Fitting a nanobody to a bacterial GntR-type protein

How does a binder hold a surface where exposed backbone, greasy side chains and charges sit close together? Backbone needs well-aimed hydrogen bonds, hydrocarbon needs a matching shape, and charged groups give up water only at a cost. That is the problem at this site on a bacterial HTH GntR-type domain-containing protein, where a short strand, a helix and their adjoining loops face a nanobody.

The target sequence, possibly one domain of the protein, is: MIIELDMSSDIPIYVQLRNQIVKGIGKGELKADEKLPTVRQLAADAGVNTMTVSKAYQILKNEGFIRTDRRLGAFVADNIDMNKDFCEKLEAELELLSAEACITGMDKETFLNMCS

The starting nanobody is: EVQLVESGGGLVEAGGSLRLSCVASGLTSRISVMAWFRQVPGQEREFVSHIAVRTTVIYYADSVKGRFTISRDNAKNAMYLQMNELKPDDTAVYYCAAVFEPSETLRRPSGYDFWGQGTQVTVSS

Co-folded model of the target and the binder:
Amino acid sequence: MIIELDMSSDIPIYVQLRNQIVKGIGKGELKADEKLPTVRQLAADAGVNTMTVSKAYQILKNEGFIRTDRRLGAFVADNIDMNKDFCEKLEAELELLSAEACITGMDKETFLNMCS
Amino acid sequence: EVQLVESGGGLVEAGGSLRLSCVASGLTSRISVMAWFRQVPGQEREFVSHIAVRTTVIYYADSVKGRFTISRDNAKNAMYLQMNELKPDDTAVYYCAAVFEPSETLRRPSGYDFWGQGTQVTVSS
Repeated sequence: MIIELDMSSDIPIYVQLRNQIVKGIGKGELKADEKLPTVRQLAADAGVNTMTVSKAYQILKNEGFIRTDRRLGAFVADNIDMNKDFCEKLEAELELLSAEACITGMDKETFLNMCS
Repeated sequence: EVQLVESGGGLVEAGGSLRLSCVASGLTSRISVMAWFRQVPGQEREFVSHIAVRTTVIYYADSVKGRFTISRDNAKNAMYLQMNELKPDDTAVYYCAAVFEPSETLRRPSGYDFWGQGTQVTVSS
């Protein structure tokens, strides 16, 4: 998995880290039960303080994307399942995005192609 | 100790592409992060990109984002910089750098302990 970070972005680094890990899980680049780097190792490799990485991992844990083991560290959660509640949330979010796209003049077919 | 040898520089027209290589030798198992910097005469070395060996955490300077791609081949102890859509402003000596124990200074030359001799890239208009 490649983690690409942008120090000049308005998006805080801990949000960028969270987003990159979620994308890695969603693309199948990070598998269920796969071990993640330790907070210390990832912070060193990214050249950021450990609190930044710790915050990202805590958010991921709270959202159910990772789990922690007291002795072994952080892992990709093994029970991340798509369910009816997620599908309903996804439809609501997409409806908002498509409305925003329509306001800017984008037609429905163009918007659908961007989702592919 | 670590030795770094850059190659792949040259003269190219604006809009062209070049691929730089950096091969590491010596205590390469201790390298944590490798980077590309560039320098125009009379200026300080400017950060271009870095890549973490184990976690593959990558950064790009704003001036090259979207045009340059950093990568590694772990089996060859090699790092690459694919440079596309080159501009005259990309003209510089490009340096490979490496460090054993990285810190928050990874985007600055002071963050690196080992340096190559550099390879010249010249982009004509």

Residues are numbered sequentially along each chain, without an antibody scheme. All structures and binding effects here are computed predictions, not laboratory measurements. Each step mutates the best design so far, called the parent sequence.

Is A52F predicted to weaken or strengthen the nanobody's grip? It weakens it greatly. Ala52, in the binder's CDR2 loop, rests against Asp45 on the target helix. With phenylalanine there, no reliable bound arrangement emerges. A plausible reading is that a space suited to a methyl group cannot take an aromatic ring.

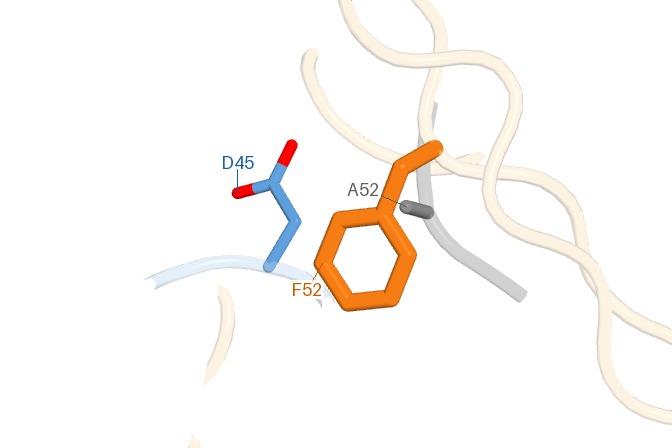
A52F beside target Asp45, with the old side chain gray, the new one orange and target residues blue. Throughout, dashed lines are the polar contacts of just the one model drawn; the text goes by what most predictions agree on, which may be fewer bonds.

Does S32T+I58E give better predicted affinity than the parent sequence? No, far poorer, and the complex cannot be placed with confidence. In the parent, Ser32 of CDR1 only grazes target Asp45, while Ile58 of CDR2 lies against target Ile2 and pairs its backbone with Ile3 and Leu5. A charge could be costly beside that greasy neighbor, though this step cannot separate the mutations.

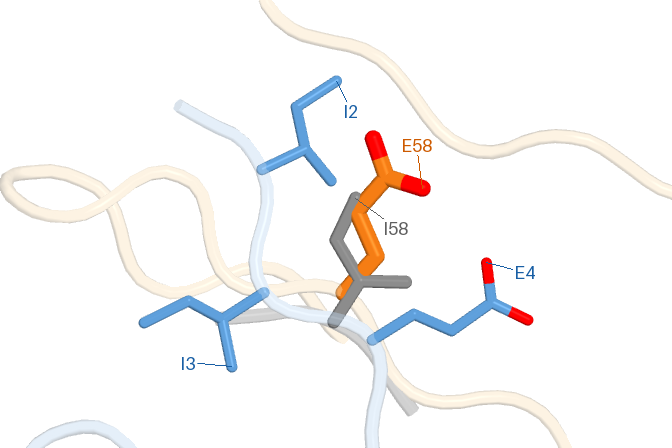
I58E, laid onto the parent's pose, near target Ile2, Ile3 and Glu4.

What is the modelled effect of T56N+Y59V on binding? Improvement. In CDR2, Asn56 keeps threonine's contact with target Ile2 and its backbone bond to Ile3. Tyr59 reaches target Leu5, Met7 and Ala46, whereas the smaller valine touches only Met7. Binder His50 gains a hydrogen bond to the backbone of target Asp45, so the loop may settle differently. Neither mutation can be credited alone, and both enter the parent sequence.

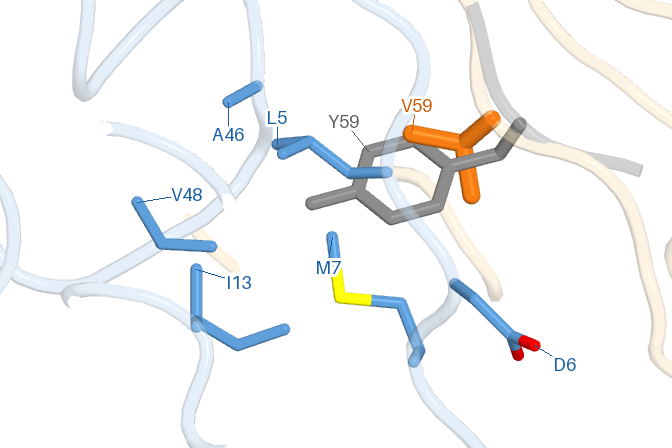
Y59V among target Leu5, Met7, Ala46 and their neighbors.

Does R107K loosen or tighten the computed grip? It loosens it. Arg107, in the binder's CDR3, leans on target Met7 and hydrogen-bonds to the backbone of Ala46 and Gly47, where the helix ends. Lysine keeps the charge and the Met7 contact but loses those bonds. Small contacts elsewhere also disappear, so the lost bonds need not be the cause.

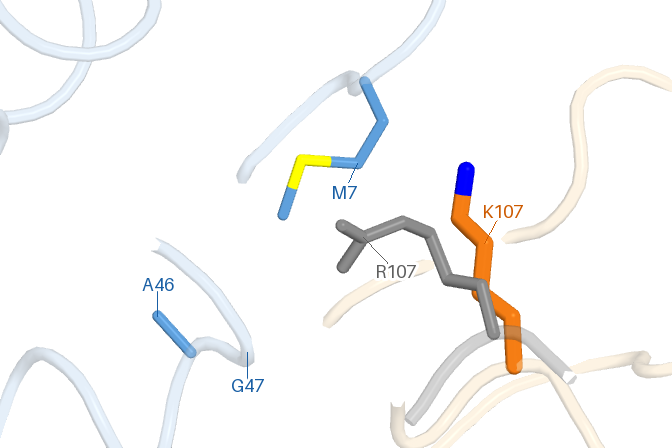
R107K near target Met7, Ala46 and Gly47.

Is E104Y expected to bind better than the parent sequence? No, it is expected to bind worse. Glu104 of CDR3 sits against target Val48 and Asn49 and hydrogen-bonds to the latter. Tyrosine holds on to Val48 but loses Asn49 altogether. A flexible polar side chain seems to suit this target loop better than a rigid ring.

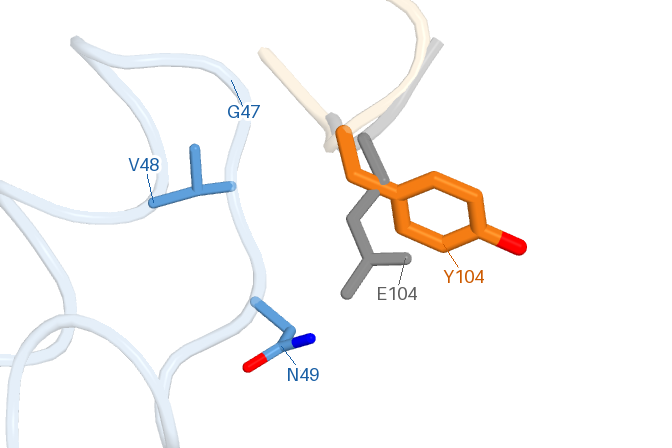
E104Y beside target Gly47, Val48 and Asn49.

What is the predicted consequence of P102G for binding? A large improvement. Pro102 of CDR3 presses against Ala44 on the target helix, and glycine hardly reaches it. Meanwhile binder Val57 gains contact with target Leu5, and Tyr60 with Glu4. Removing the ring may relieve crowding or free the loop to take a better shape. Gly102 joins the parent sequence.

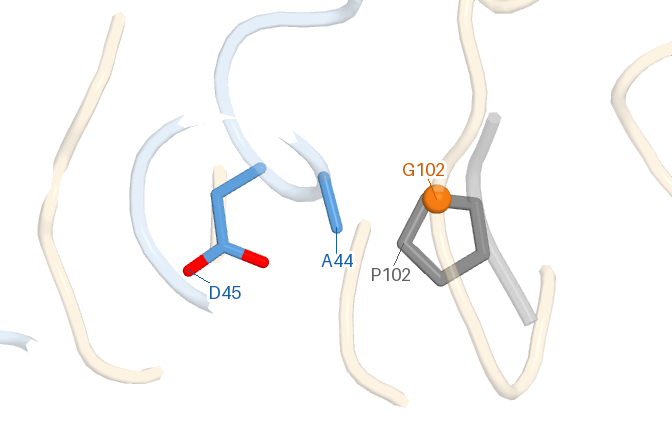
P102G next to target Ala44 and Asp45.

Does R54I weaken or strengthen the modelled hold? Neither, it is essentially unchanged. Arg54 of CDR2 only brushes target Gln41 in this parent, and isoleucine makes no lasting target contact. The position appears to contribute little, and the parent sequence keeps arginine.

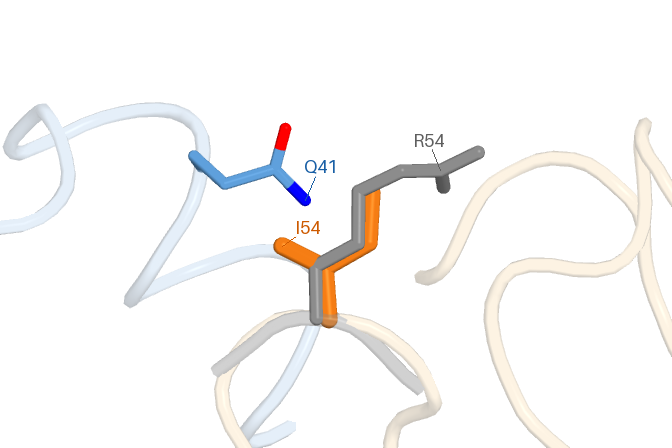
R54I near target Gln41.

Does G102A raise predicted affinity above the parent's? No, it falls sharply. The added methyl group restores contact with target Ala44, but binder Asn56 loses its backbone bond to Ile3, and Val57 slips off Leu5. Even a small side chain on CDR3 may shift the nanobody enough to disturb CDR2.

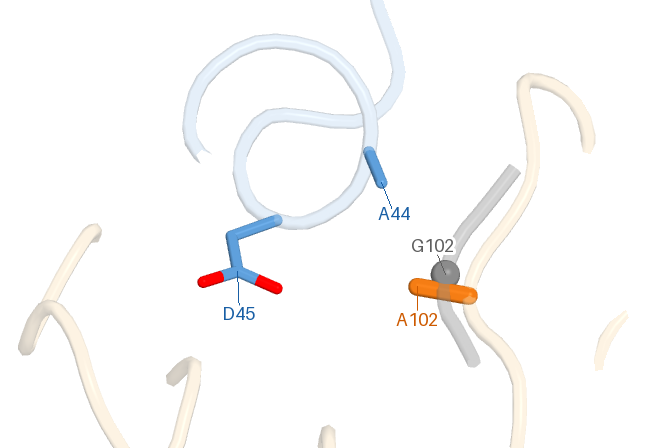
G102A beside target Ala44 and Asp45.

How does G102K affect computed binding? It brings a steep decline. Unlike glycine, lysine lies against target Ala44 and forms a salt bridge with Asp45. However, binder Glu104 leaves target Val48 and Asn49, and Val57 again loses Leu5. The charge pair apparently cannot repay the cost of fitting a side chain here.

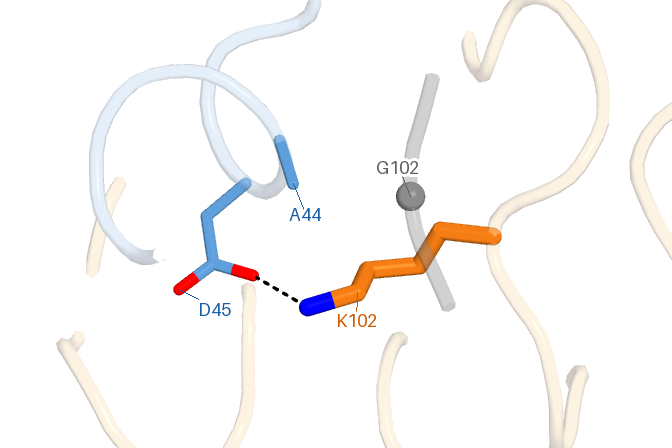
G102K beside target Ala44 and Asp45.

Is the grip predicted to be weaker or stronger with L106Y? Much weaker. Leu106 of CDR3 covers target Gly47, whose lack of a side chain permits a close approach. The tyrosine variant has no dependable docked structure, so its contacts cannot be read. The longer, flatter side chain may simply fit poorly.

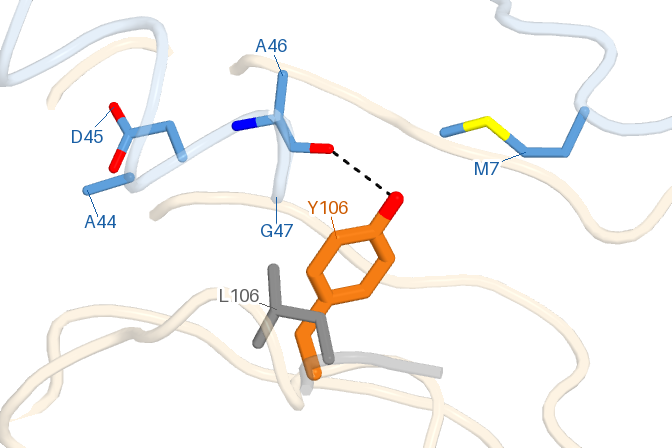
L106Y near target Met7 and the stretch from Ala44 to Gly47.

Does G102T improve on the parent's modelled affinity? No, it is far poorer. Threonine presses on target Ala44, and binder Val57 once more loses Leu5. Proline, alanine, lysine and threonine differ widely in chemistry, yet all trail glycine. That points to a need for empty space, or for a backbone shape that glycine adopts most easily.

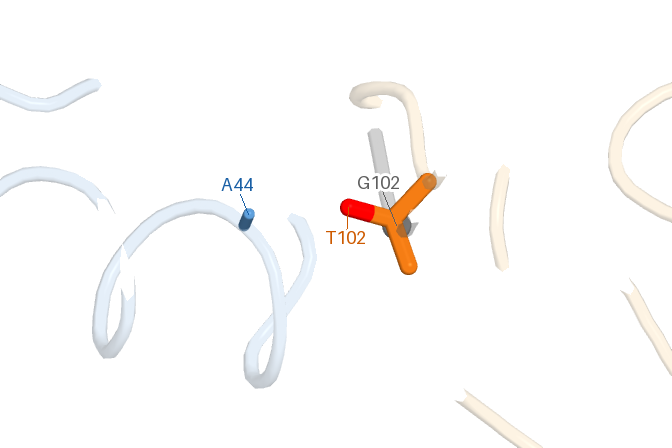
G102T against target Ala44.

What does T55L do to predicted binding? It improves it. Thr55 of CDR2 touches target Pro37 and Asp45 and hydrogen-bonds to the aspartate. Leucine gives up Asp45, keeps Pro37 and reaches Ile3 on the target strand. Covering these nonpolar groups is probably worth more than a hydrogen bond that water can replace. Leu55 is carried into the parent sequence.

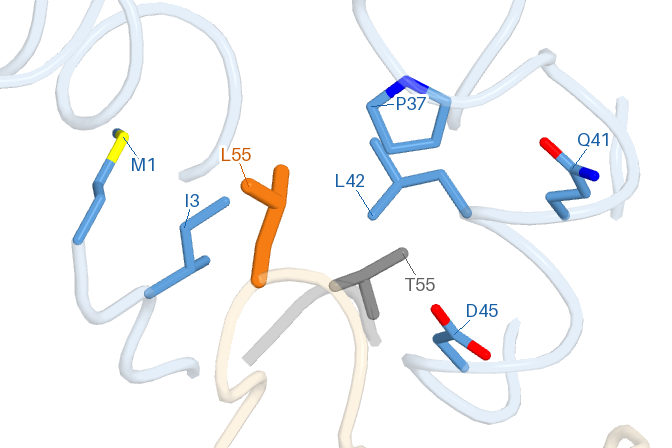
T55L among target Ile3, Pro37, Asp45 and their neighbors.

Does S103Q+L106W slacken or firm up the expected grip? It slackens it greatly. In CDR3, Gln103 skims target Ala44 and Gly47 just as serine does. Trp106 adds Met7 and Ala46 to leucine's Gly47 contact and hydrogen-bonds to the Gly47 backbone, while binder Arg107 loses its bonds to Ala46 and Gly47. Crowding by a large ring would agree with the tyrosine result, though glutamine's share is unknown.

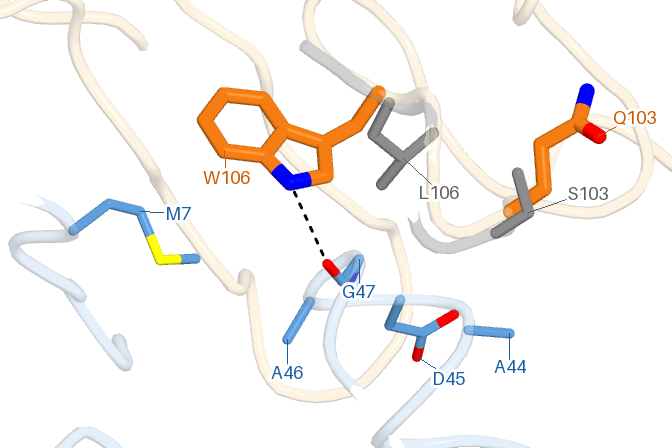
S103Q+L106W near target Met7, Ala44, Ala46 and Gly47.

Does R107H offer better computed affinity than the parent sequence? No, about equal, and arginine stays. Histidine gives up target Met7, Ala46 and Gly47, while binder His50 and Arg54 pick up contacts with Asp45, and Leu55 with Met1. Those gains may compensate. Arginine's hydrogen bonds are evidently dispensable in this background, and the contacts do not clearly explain why lysine fares worse.

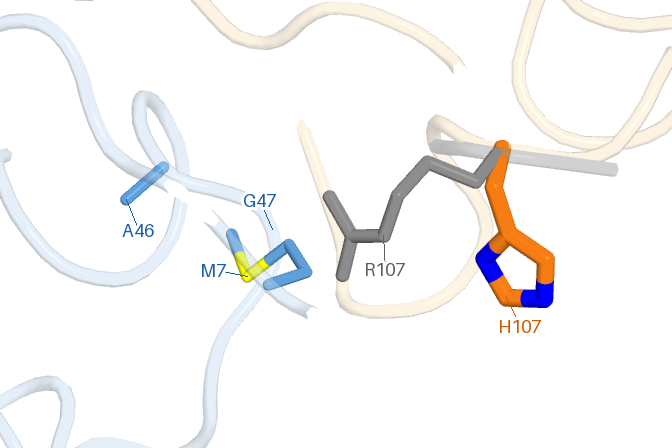
R107H near target Met7, Ala46 and Gly47.

What is the predicted effect of I58N on binding? A large decline. Asparagine preserves the backbone bonds to target Ile3 and Leu5 but loses isoleucine's packing against Ile2. Backbone pairing alone therefore seems insufficient. A need for a hydrophobic side chain here would also account for the earlier variant carrying Glu58.

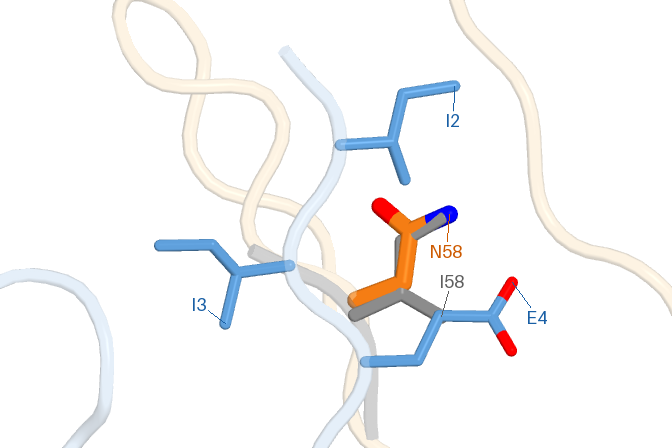
I58N beside target Ile2, Ile3 and Glu4.

Does S32T+A52G weaken or strengthen the modelled grip? Neither, it stays about the same, and the parent sequence is kept. Thr32 grazes target Asp45 as serine does. Gly52 gives up most of alanine's contact with that aspartate, while binder Val33 and Arg54 move against it. Position 52 seems to tolerate shrinking, and the tolerance of Thr32 here makes I58E the likelier cause of the earlier pair's decline.

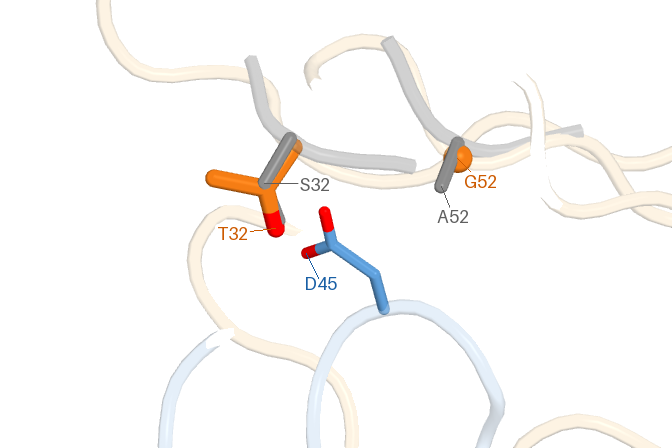
S32T+A52G around target Asp45.

The best design overall carries T55L+T56N+Y59V+P102G. It is predicted to bind far better than the starting nanobody, with a confidently modelled interface.

Its sequence is: EVQLVESGGGLVEAGGSLRLSCVASGLTSRISVMAWFRQVPGQEREFVSHIAVRLNVIVYADSVKGRFTISRDNAKNAMYLQMNELKPDDTAVYYCAAVFEGSETLRRPSGYDFWGQGTQVTVSS

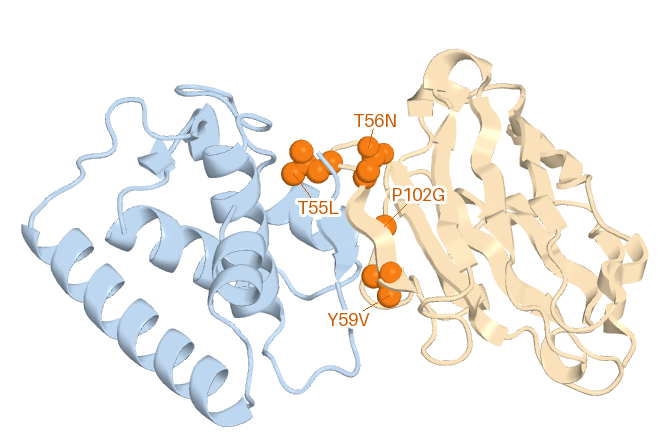
The final complex, with the target pale blue, the binder pale orange and side chains that differ from the start as orange spheres.

So what does this target want from a binder? The predictions favor a CDR2 that pairs with the target strand, with the backbones of Asn56 and Ile58 bonding to Ile3 and Leu5. Hydrophobic side chains complete that fit: binder Leu55 on target Ile3 and Pro37, Val57 on Leu5 and Ala46, Ile58 on Ile2, and Val59 on Met7, though Asn56 and Val59 are only tested together.

Against the helix, the predictions favor leaving room, with a small residue at binder position 52 and glycine at 102. Just past it, they favor binder Leu106 over target Gly47 and Glu104 beside Val48 and Asn49. The final model also has salt bridges from binder Arg54, Lys65 and Glu101 to target Asp45, Asp6 and Arg40 respectively, but the first appears dispensable and the others are untested. Position 107 accepts arginine or histidine, while lysine does worse.

The predictions argue against large aromatic rings at binder positions 52, 104 and 106, polar replacements for Ile58, and every side chain tried at 102. Where space is tight, an extra contact can come with weaker predicted binding.